# Fitting a nanobody to the helical face of a Shewanella HPt domain

A lysine stands out on this face of the HPt domain-containing protein from Shewanella, offering both a charged tip and a long hydrocarbon stem. The helices around it mix leucines, isoleucines and phenylalanines with polar residues.

Target sequence: MKNSPQILNPKIMRDLIGNDPTLIAQFKQDFVNQARSSLRELATHYNNREFKGLKQGAHFLKTSAKAIGAEEVTDKLQQLEFAAIEQDMAQCKQLIIQLKNALQSLIEVINS

Starting nanobody (VHH): QVQLQESGGGLVQPGGSLRLSCAASGFTSDAVLMSWVRQAPGEGREWVSSILPAGDRKYYADSVKGRFTIARDNVKNTLYLLMDSLKSDDTAVYYCARLDLDTYQISWGQGTQVTVSS

Backbone model:
């Protein structure tokens, strides 16, 4: 079994774009900005019981999280996508809270 | 196994335009980051542009920003690079690269030559 997902895996982008620190920082900051907006939209979809919106929103943010190697965030978004498909309100709530915490941990790593 | 095939390269005068295409075949998914990377003679690879799966987030190297446009057609599994205002410094072999966001494996095409010369 694979080890626990990392908060941020720095190797994902290096093989494609090299070690340009300005470009890497741009991808990370752009993701942070996207994630803040997406978290608000996910909470709104949850409050309105819009499971299709939850599924789609989780999917779109997940692809961006994968691109920067945000593995813990990716894991929570994958679980949220599944919970939305199952229309499991309790699990969706728990996962949105866990996603918020995972995003805070990621932001701390990016800024360190 | 995914196969990538570039086309659209050629010889063009400074200030000219080209459109590169990269067709993906074999097993594909929508969870992929598509990129263009170029290599000039005697130099290392230089990242040019990337586009996320939904096509809504696009990234460009400073050297091409404002002149090049990346796009993808997820129905046809095709990546494009529209190159305007070409300069001699753009002369390179242009490679298509596909990063699978589920497996983190990168696939590369064979490249297409772009030559900008008067």
């Amino acid at each position: 079994m694979k080890n626990s997902p990392q908060i941020l895996n720095p190797k994902i982008m290096r093989d494609l774009i090299g070690n340009d620190p300005t470009l890497i920082a741009q991808f990370k900051q752009d993701f942070v900005n996207q994630a803040r907006s997406s978290l608000r939209e996910l909470a709104t979809h949850y409050n309105n019981r819009e499971f299709k919106g939850l599924k789609q929103g989780a999917h779109f943010l997940k692809t961006s999280a994968k691109a920067i190697g945000a593995e813990e965030v990716t894991d929570k978004l994958q679980q949220l996508e599944f919970a939305a498909i199952e229309q499991d309100m309790a699990q969706c709530k728990q996962l949105i809270i866990q996603l918020k915490n995972a995003l805070q941990s990621l932001i701390e790593v990016i800024n360190s | 196994q995914v196969q990538l095939q570039e086309s659209g390269g050629g010889l063009v005068q400074p200030g000219g335009s080209l459109r590169l295409s990269c067709a993906a075949s074999g097993f594909t998914s929508d969870a992929v980051l598509m990129s263009w990377v170029r290599q000039a003679p005697g130099e290392g690879r230089e990242w040019v542009s990337s586009i996320l799966p939904a096509g809504d987030r696009k990234y460009y190297a400073d050297s091409v920003k404002g002149r090049f446009t990346i796009a993808r057609d997820n129905v046809k599994n095709t990546l494009y690079l529209l190159m305007d205002s070409l300069k001699s410094d753009d002369t390179a072999v242009y490679y298509c690269a596909r990063l699978d966001l589920d497996t983190y494996q990168i696939s590369w095409g064979q490249g297409t030559q772009v030559t900008v010369s008067s």

All structures and outcomes here are computed predictions, untested by experiment. Numbering is sequential along each chain and follows no antibody scheme. Each mutant is made from, and compared with, the best design so far, called the reference.

## 1. L33I

Leu33 in the binder's CDR1 rests against target Leu16. Its replacement by isoleucine is predicted to be harmless, with no gain, so the reference stays. Ile33 keeps that contact and reaches target Ala67, but binder Ile106 leaves Leu16, and the two changes may cancel.

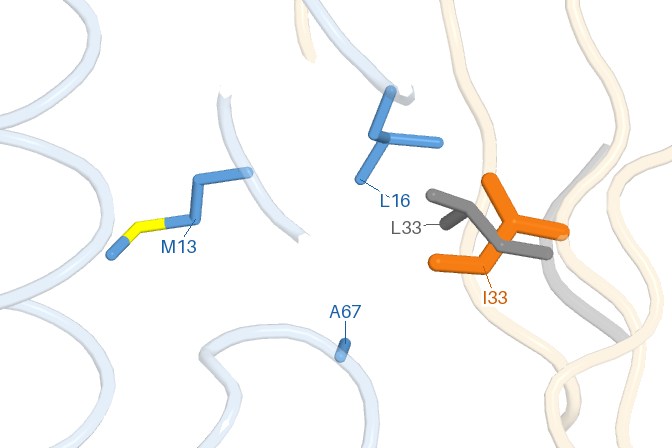
L33I, with the old side chain in gray, the new one in orange, and target Met13, Leu16 and Ala67 in blue. Each close-up shows one of several predicted models, with close polar atoms joined by dashes; the text goes by what most predictions agree on, which may be fewer bonds.

## 2. L99F

Leu99 in CDR3 also touches target Leu16. With phenylalanine here, predicted affinity is about the same, and leucine is retained. The ring meets target Asp15 and Leu16, while the pose shifts and binder Ile106 loses both. The extra bulk seems to take over a neighbor's job.

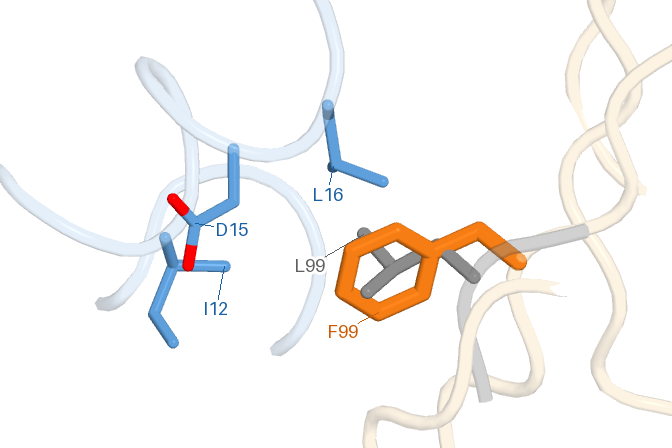
L99F beside target Ile12, Asp15 and Leu16.

## 3. D30Y, L101I and I106L

Binder Asp30 in CDR1 grazes target His59. In CDR3, Leu101 lies across target Thr63, Lys66 and Ala67, and Ile106 covers target Asp15 and Leu16. The three replacements are predicted to weaken binding and are dropped. No reliable pose emerges. Altered branching in CDR3 could spoil the fit, but so could the bulky tyrosine.

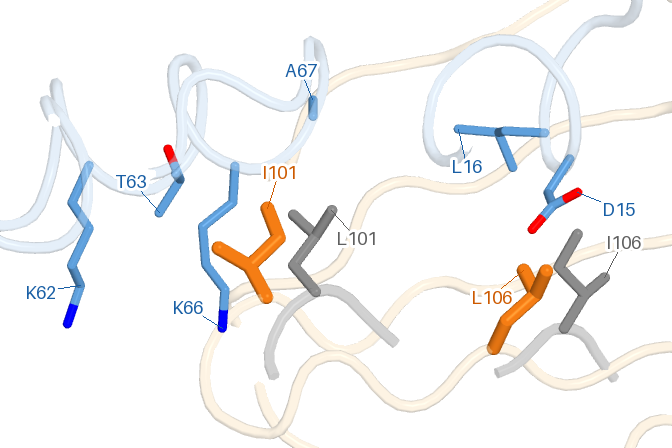
L101I and I106L with target Asp15, Leu16, Thr63, Lys66 and Ala67.

## 4. L52P, R57F and I106M

In CDR2, Leu52 touches target Ser64, while Arg57 lies against target Asp30 and Gln34 and hydrogen bonds to the aspartate's backbone. Binder Ile106 sits on target Asp15 and Leu16. Predicted affinity is lower, so the reference stands. The pose is uncertain, though phenylalanine cannot supply arginine's hydrogen bond and proline may distort CDR2.

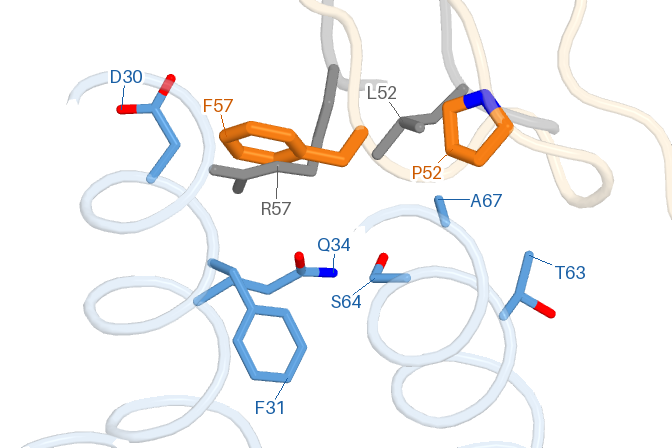
R57F and L52P near target Asp30, Gln34 and Ser64.

## 5. S35P and R57P

Prolines replace Ser35, which brushes target Leu16 from the end of CDR1, and Arg57, the partner of target Asp30 and Gln34. The pair is predicted to be harmful and is discarded. The complex cannot be modelled with confidence. Proline restricts the backbone and removes its amide hydrogen, so either replacement might disturb the nanobody's strands.

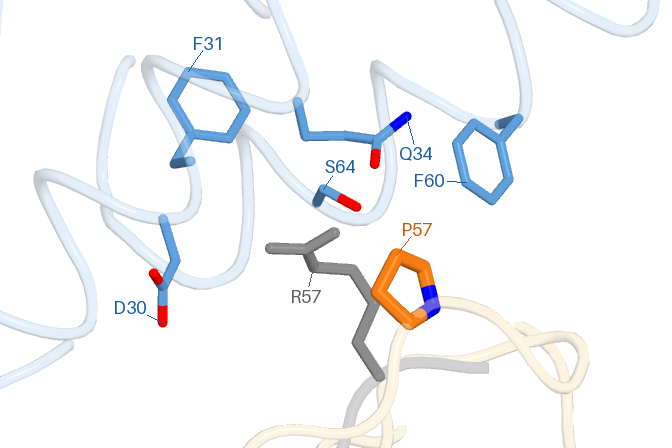
R57P near target Asp30, Phe31 and Gln34.

## 6. Q105E

Gln105 in CDR3 has no lasting contact with the target. Glutamate is predicted to leave binding essentially unchanged and is not adopted. It finds no partner either, so the added charge probably sits too far away to matter.

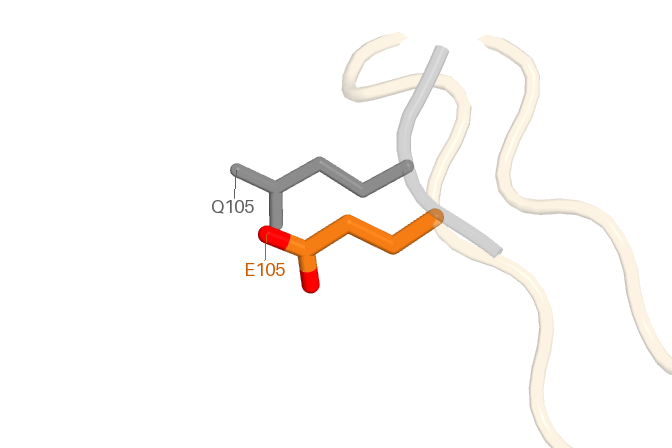
Q105E, with no target residue near enough to draw.

## 7. K58T and L99I

Lys58 in CDR2 makes no consistent contact, whereas binder Leu99 leans on target Leu16. This mutant is predicted to weaken binding and is set aside. Without a dependable pose, the cause stays open. Both new side chains branch next to the backbone, which might alter local shape.

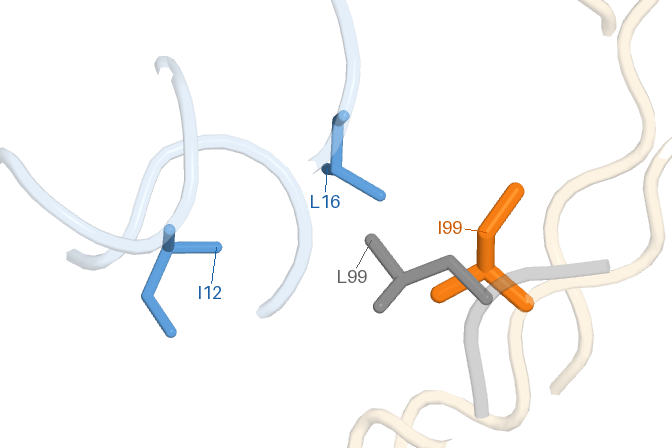
L99I with target Ile12 and Leu16.

## 8. L52F and Y104F

Binder Leu52 touches target Ser64, and Tyr104 in CDR3 contacts target Ile12 and Lys66. With phenylalanine at both positions, predicted affinity is lower, and neither is kept. The nanobody's placement is unclear, so crowding at 52 and the missing hydroxyl at 104 are only candidate explanations.

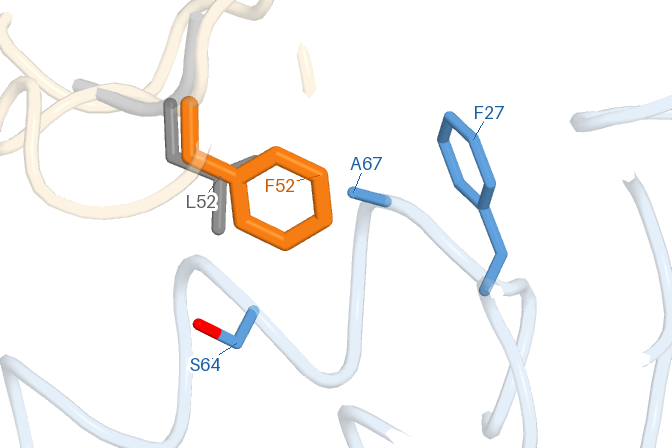
L52F among target Phe27, Ser64 and Ala67.

## 9. G55I

Gly55 in CDR2 has no side chain and no regular partner on the target. Isoleucine is predicted to strengthen binding, and this mutant becomes the reference. Ile55 settles against target Phe60. Elsewhere, binder Leu99 gains target Ile12, and binder Arg57 loses target Gln34. Covering an aromatic ring with a nonpolar side chain is a likely source of the benefit.

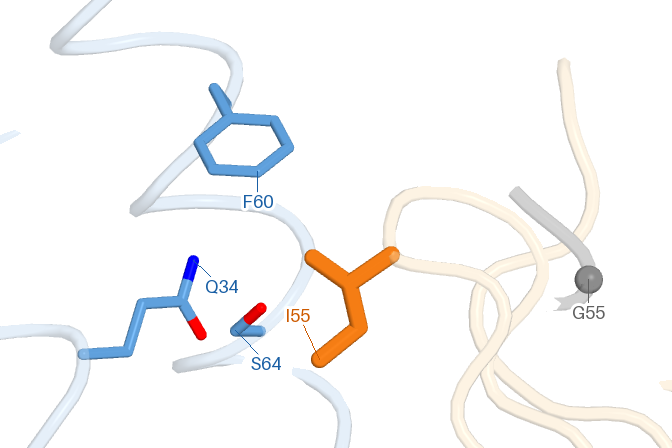
G55I with target Gln34, Phe60 and Ser64, the old binder laid onto the new pose.

## 10. V32P and L99E

Val32 in CDR1 nestles against target Thr63, Lys66 and Ala67, and binder Leu99 now rests on target Ile12. The replacements are predicted to be harmful and are not carried forward.

Pro32 keeps only Thr63, and Glu99 merely skims the surface. Binder Asp30 gains a hydrogen bond to target His59, but binder Tyr104 loses one to the target's Lys66 backbone, and binder Tyr59 loses its packing against target Asp30. Poorer nonpolar contact at either replaced position could be responsible.

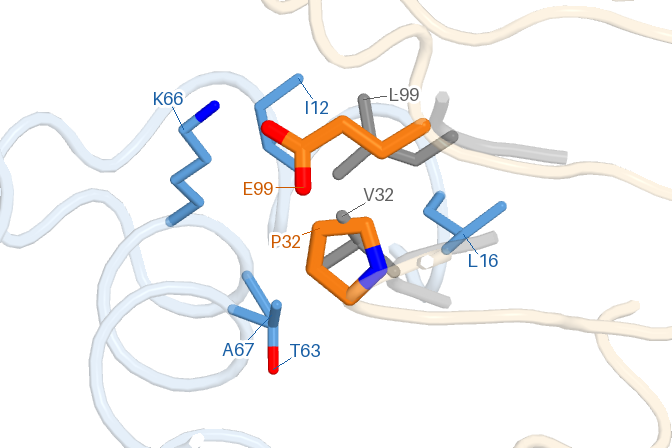
V32P and L99E with target Ile12, Thr63, Lys66 and Ala67.

## 11. A31V, L33I and I55T

Ala31 in CDR1 has no stable contact, binder Leu33 touches target Leu16 and Phe27, and binder Ile55 covers target Phe60. Predicted affinity is much higher, and all three replacements enter the reference.

Val31 still has no partner, Ile33 keeps Leu16, and Thr55 keeps Phe60. The new contacts arise elsewhere: binder Asp30 hydrogen bonds to target His59, while target Lys66 gains packing from binder Leu99 and a hydrogen bond from the backbone of binder Asp100. Binder Ala54, Leu101 and Tyr104 each give up some packing. The loops may be seating better as a whole. L33I alone made no difference earlier, and no single replacement can claim this gain.

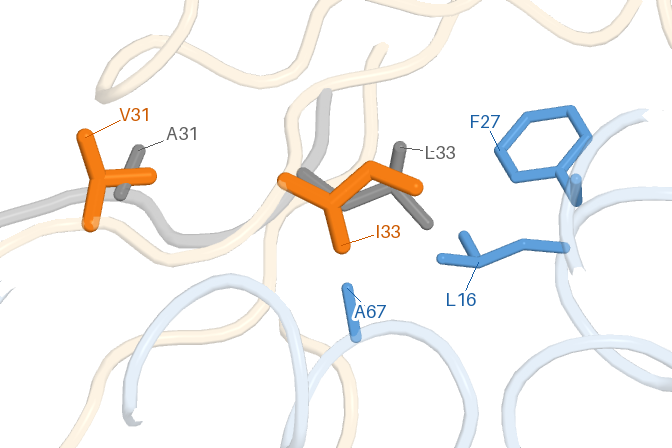
L33I and A31V with target Leu16, Phe27 and Ala67.

## 12. A54L, A97D and L99I

Ala54 in CDR2 touches target Phe60. In CDR3, Ala97 only just reaches target Leu16, and Leu99 contacts target Ile12 and Lys66. The combination is predicted to weaken binding greatly and is rejected. It yields no trustworthy pose. Crowding at 54 and a partly buried charge at 97 are both plausible, and L99I again appears in a losing combination.

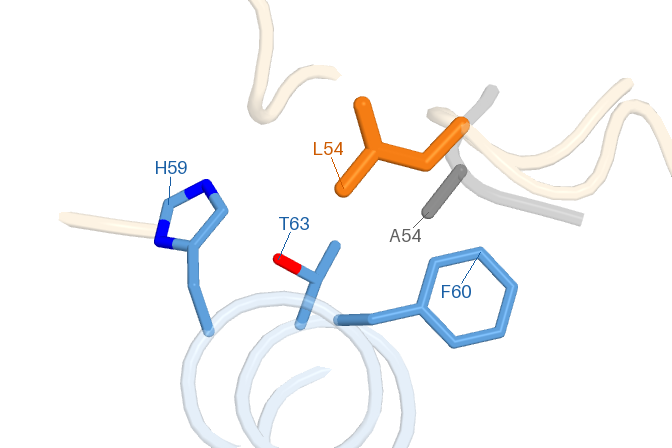
A54L beside target His59, Phe60 and Thr63.

## 13. I33F and L101W

Binder Ile33 sits on target Leu16. Binder Leu101 lies against target Lys62 and Thr63, with its backbone hydrogen bonded to target Lys66. The two aromatic replacements are predicted to be very harmful, leaving the reference in place. No pose is convincing, perhaps because one or both rings need more room than is available.

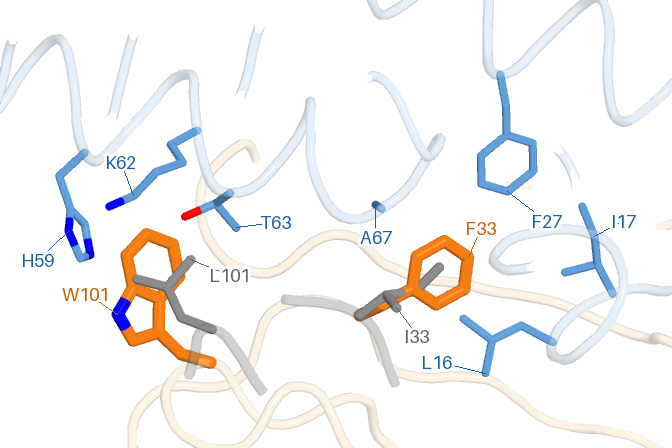
L101W and I33F with target Leu16, Phe27, Lys62 and Thr63.

## 14. L52I, A97L and L101Q

Binder Leu52 now contacts target Phe27 and Ala67. Binder Ala97 grazes target Leu16, and Leu101 engages target Lys62, Thr63 and Lys66. Predicted affinity is far lower, and the mutant is dropped.

Ile52 loses steady contact, Leu97 only brushes target Asp15, and Gln101 holds Lys66 alone. Binder Leu99 slides from target Ile12 and Lys66 to Leu16, binder Tyr104 picks up those two, and the hydrogen bond to target His59 disappears. Lost packing at 52 is a reasonable suspect, though it is not isolated.

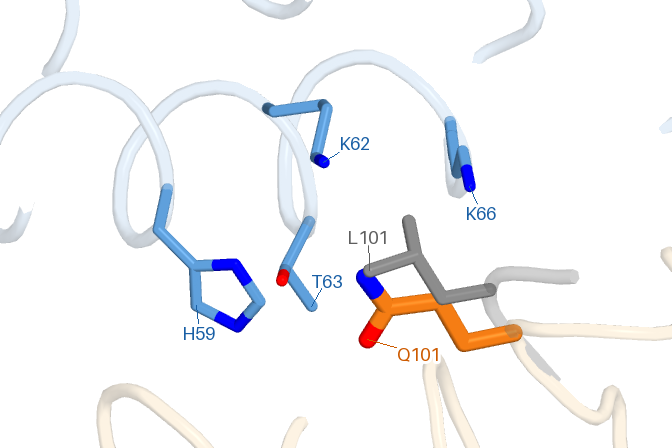
L101Q with target His59, Lys62, Thr63 and Lys66.

## 15. V32P

Binder Val32 still fits against target Thr63, Lys66 and Ala67. Proline alone is predicted to weaken binding sharply, so valine stays. The pose is unresolved, but Pro32 lacked Lys66 and Ala67 in mutant 10, suggesting that this spot needs valine's shape or an unconstrained backbone.

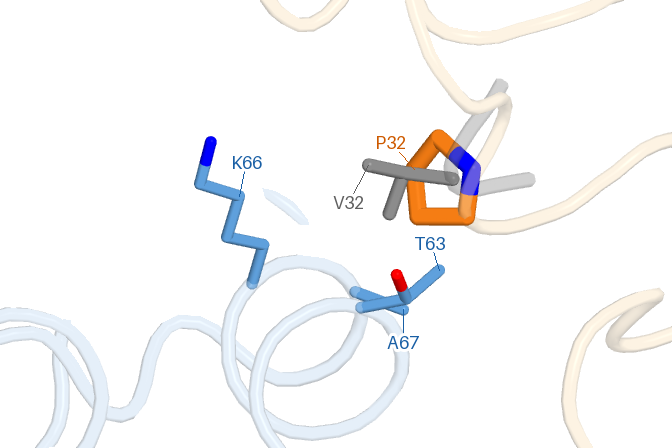
V32P facing target Thr63, Lys66 and Ala67.

## 16. S35N, T55S and R57G

Binder Ser35 lightly touches target Leu16, Thr55 meets target Phe60, and Arg57 lies against target Asp30. These replacements are predicted to be strongly harmful and are left behind. There is no reliable geometry to interpret. Trimming two CDR2 side chains may remove useful surface, and asparagine may sit poorly beside a leucine.

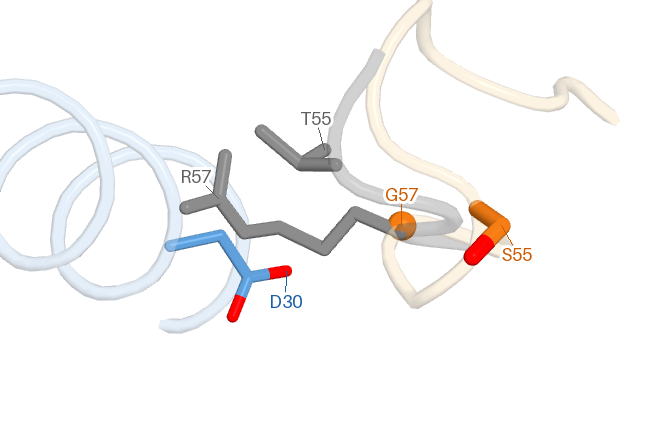
T55S and R57G with target Asp30, the old binder laid onto the new pose.

## 17. S35T and D100I

Binder Ser35 is at the edge of contact with target Leu16, and Asp100 in CDR3 hydrogen bonds to target Lys66 through its backbone. The pair is predicted to be helpful and joins the reference.

Thr35 and framework Trp108 now both press on Leu16, and binder Tyr104 meets Lys66. Ile100 itself hardly touches that lysine, and binder Ile106 loses target Asp15. Threonine's added methyl group may help enclose Leu16, although reshaping of CDR3 by Ile100 could matter as much.

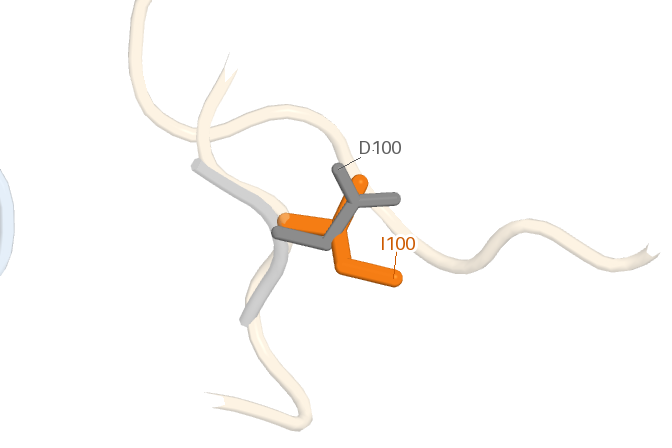
D100I, with no target residue close enough to show.

## 18. I100Y and I106N

Binder Ile100 skims target Lys66, while Ile106 contacts target Ile12 and Leu16. Predicted affinity is much lower, so the reference holds. Tyr100 makes a backbone hydrogen bond to Lys66, but Asn106 scarcely reaches Leu16. Binder Leu99, Tyr104 and Trp108 lose target Ile12, Lys66 and Leu16, respectively. A polar amide probably loosens this hydrophobic cluster, though the tyrosine may contribute.

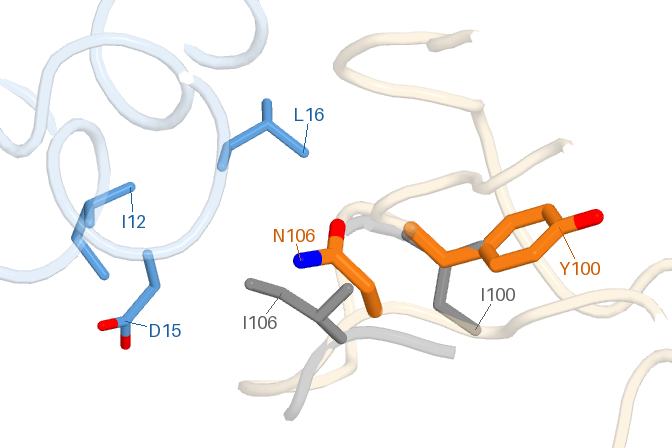
I106N and I100Y with target Ile12, Asp15 and Leu16.

## 19. A97Q, L101Q and Y104D

Binder Ala97 brushes target Leu16, Leu101 engages target Lys62, Thr63 and Lys66, and Tyr104 leans on that same Lys66. The set is predicted to be harmless but no better, and is not adopted.

Gln97 makes only glancing contact, Gln101 preserves leucine's interactions, and Asp104 forms a salt bridge with Lys66. Binder Ile106 regains target Asp15, but binder Thr35 and Trp108 leave Leu16. The new charge pair may simply offset the lost packing.

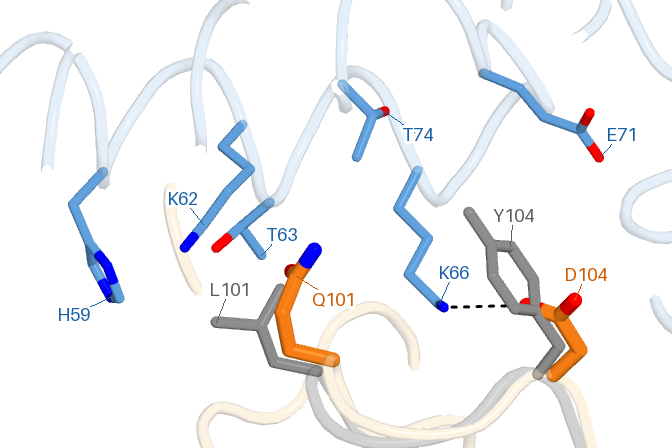
L101Q and Y104D with target Lys62, Thr63, Lys66 and Glu71.

## The resulting design and what the target wants

The best design overall is mutant 17, whose predicted affinity is far higher than the starting nanobody's. It carries A31V, L33I, S35T, G55T and D100I, and its interface is modelled with confidence.

Final sequence: QVQLQESGGGLVQPGGSLRLSCAASGFTSDVVIMTWVRQAPGEGREWVSSILPATDRKYYADSVKGRFTIARDNVKNTLYLLMDSLKSDDTAVYYCARLILDTYQISWGQGTQVTVSS

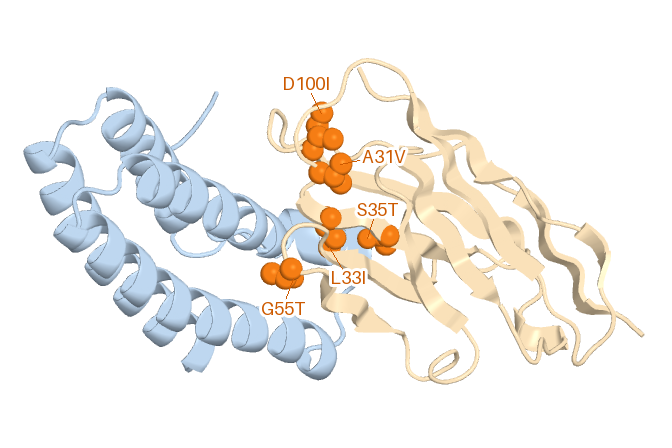
The final complex, with the target in pale blue, the binder in pale orange, and side chains that differ from the start as orange spheres.

The predictions favor snug, largely nonpolar cover for the target's hydrophobic patch. Binder Ile33, Thr35, Ile106 and Trp108 surround target Leu16, while Leu99 and Ile106 cover target Ile12. Framework Trp47 spans target Ile17, Leu23 and Phe27, joined on that ring by binder Ser50, Leu52 and Tyr59. Beside target Phe60, binder Ala54 makes contact, and position 55 does well with isoleucine or threonine.

Target Lys66 is held by packing from binder Val32, Leu99 and Tyr104 and by backbone hydrogen bonds from Leu101 and Thr103. Polar side chains can be tolerated at binder positions 101 and 104, although the mutant with a salt bridge there shows no net gain. The other modelled polar anchors pair binder Asp30 with target His59, and binder Arg57 and Tyr59 with target Asp30.

The clearest thing to avoid is proline at binder position 32. With less certainty, because the replacements come in groups, the predictions also disfavor changing Leu52, Arg57 or Ile106, putting glutamate or isoleucine at 99, and adding large rings at 33 and 101 together. They favor modest side chains such as valine, isoleucine and threonine at selected positions around the existing contacts, with the hydrophobic center kept intact.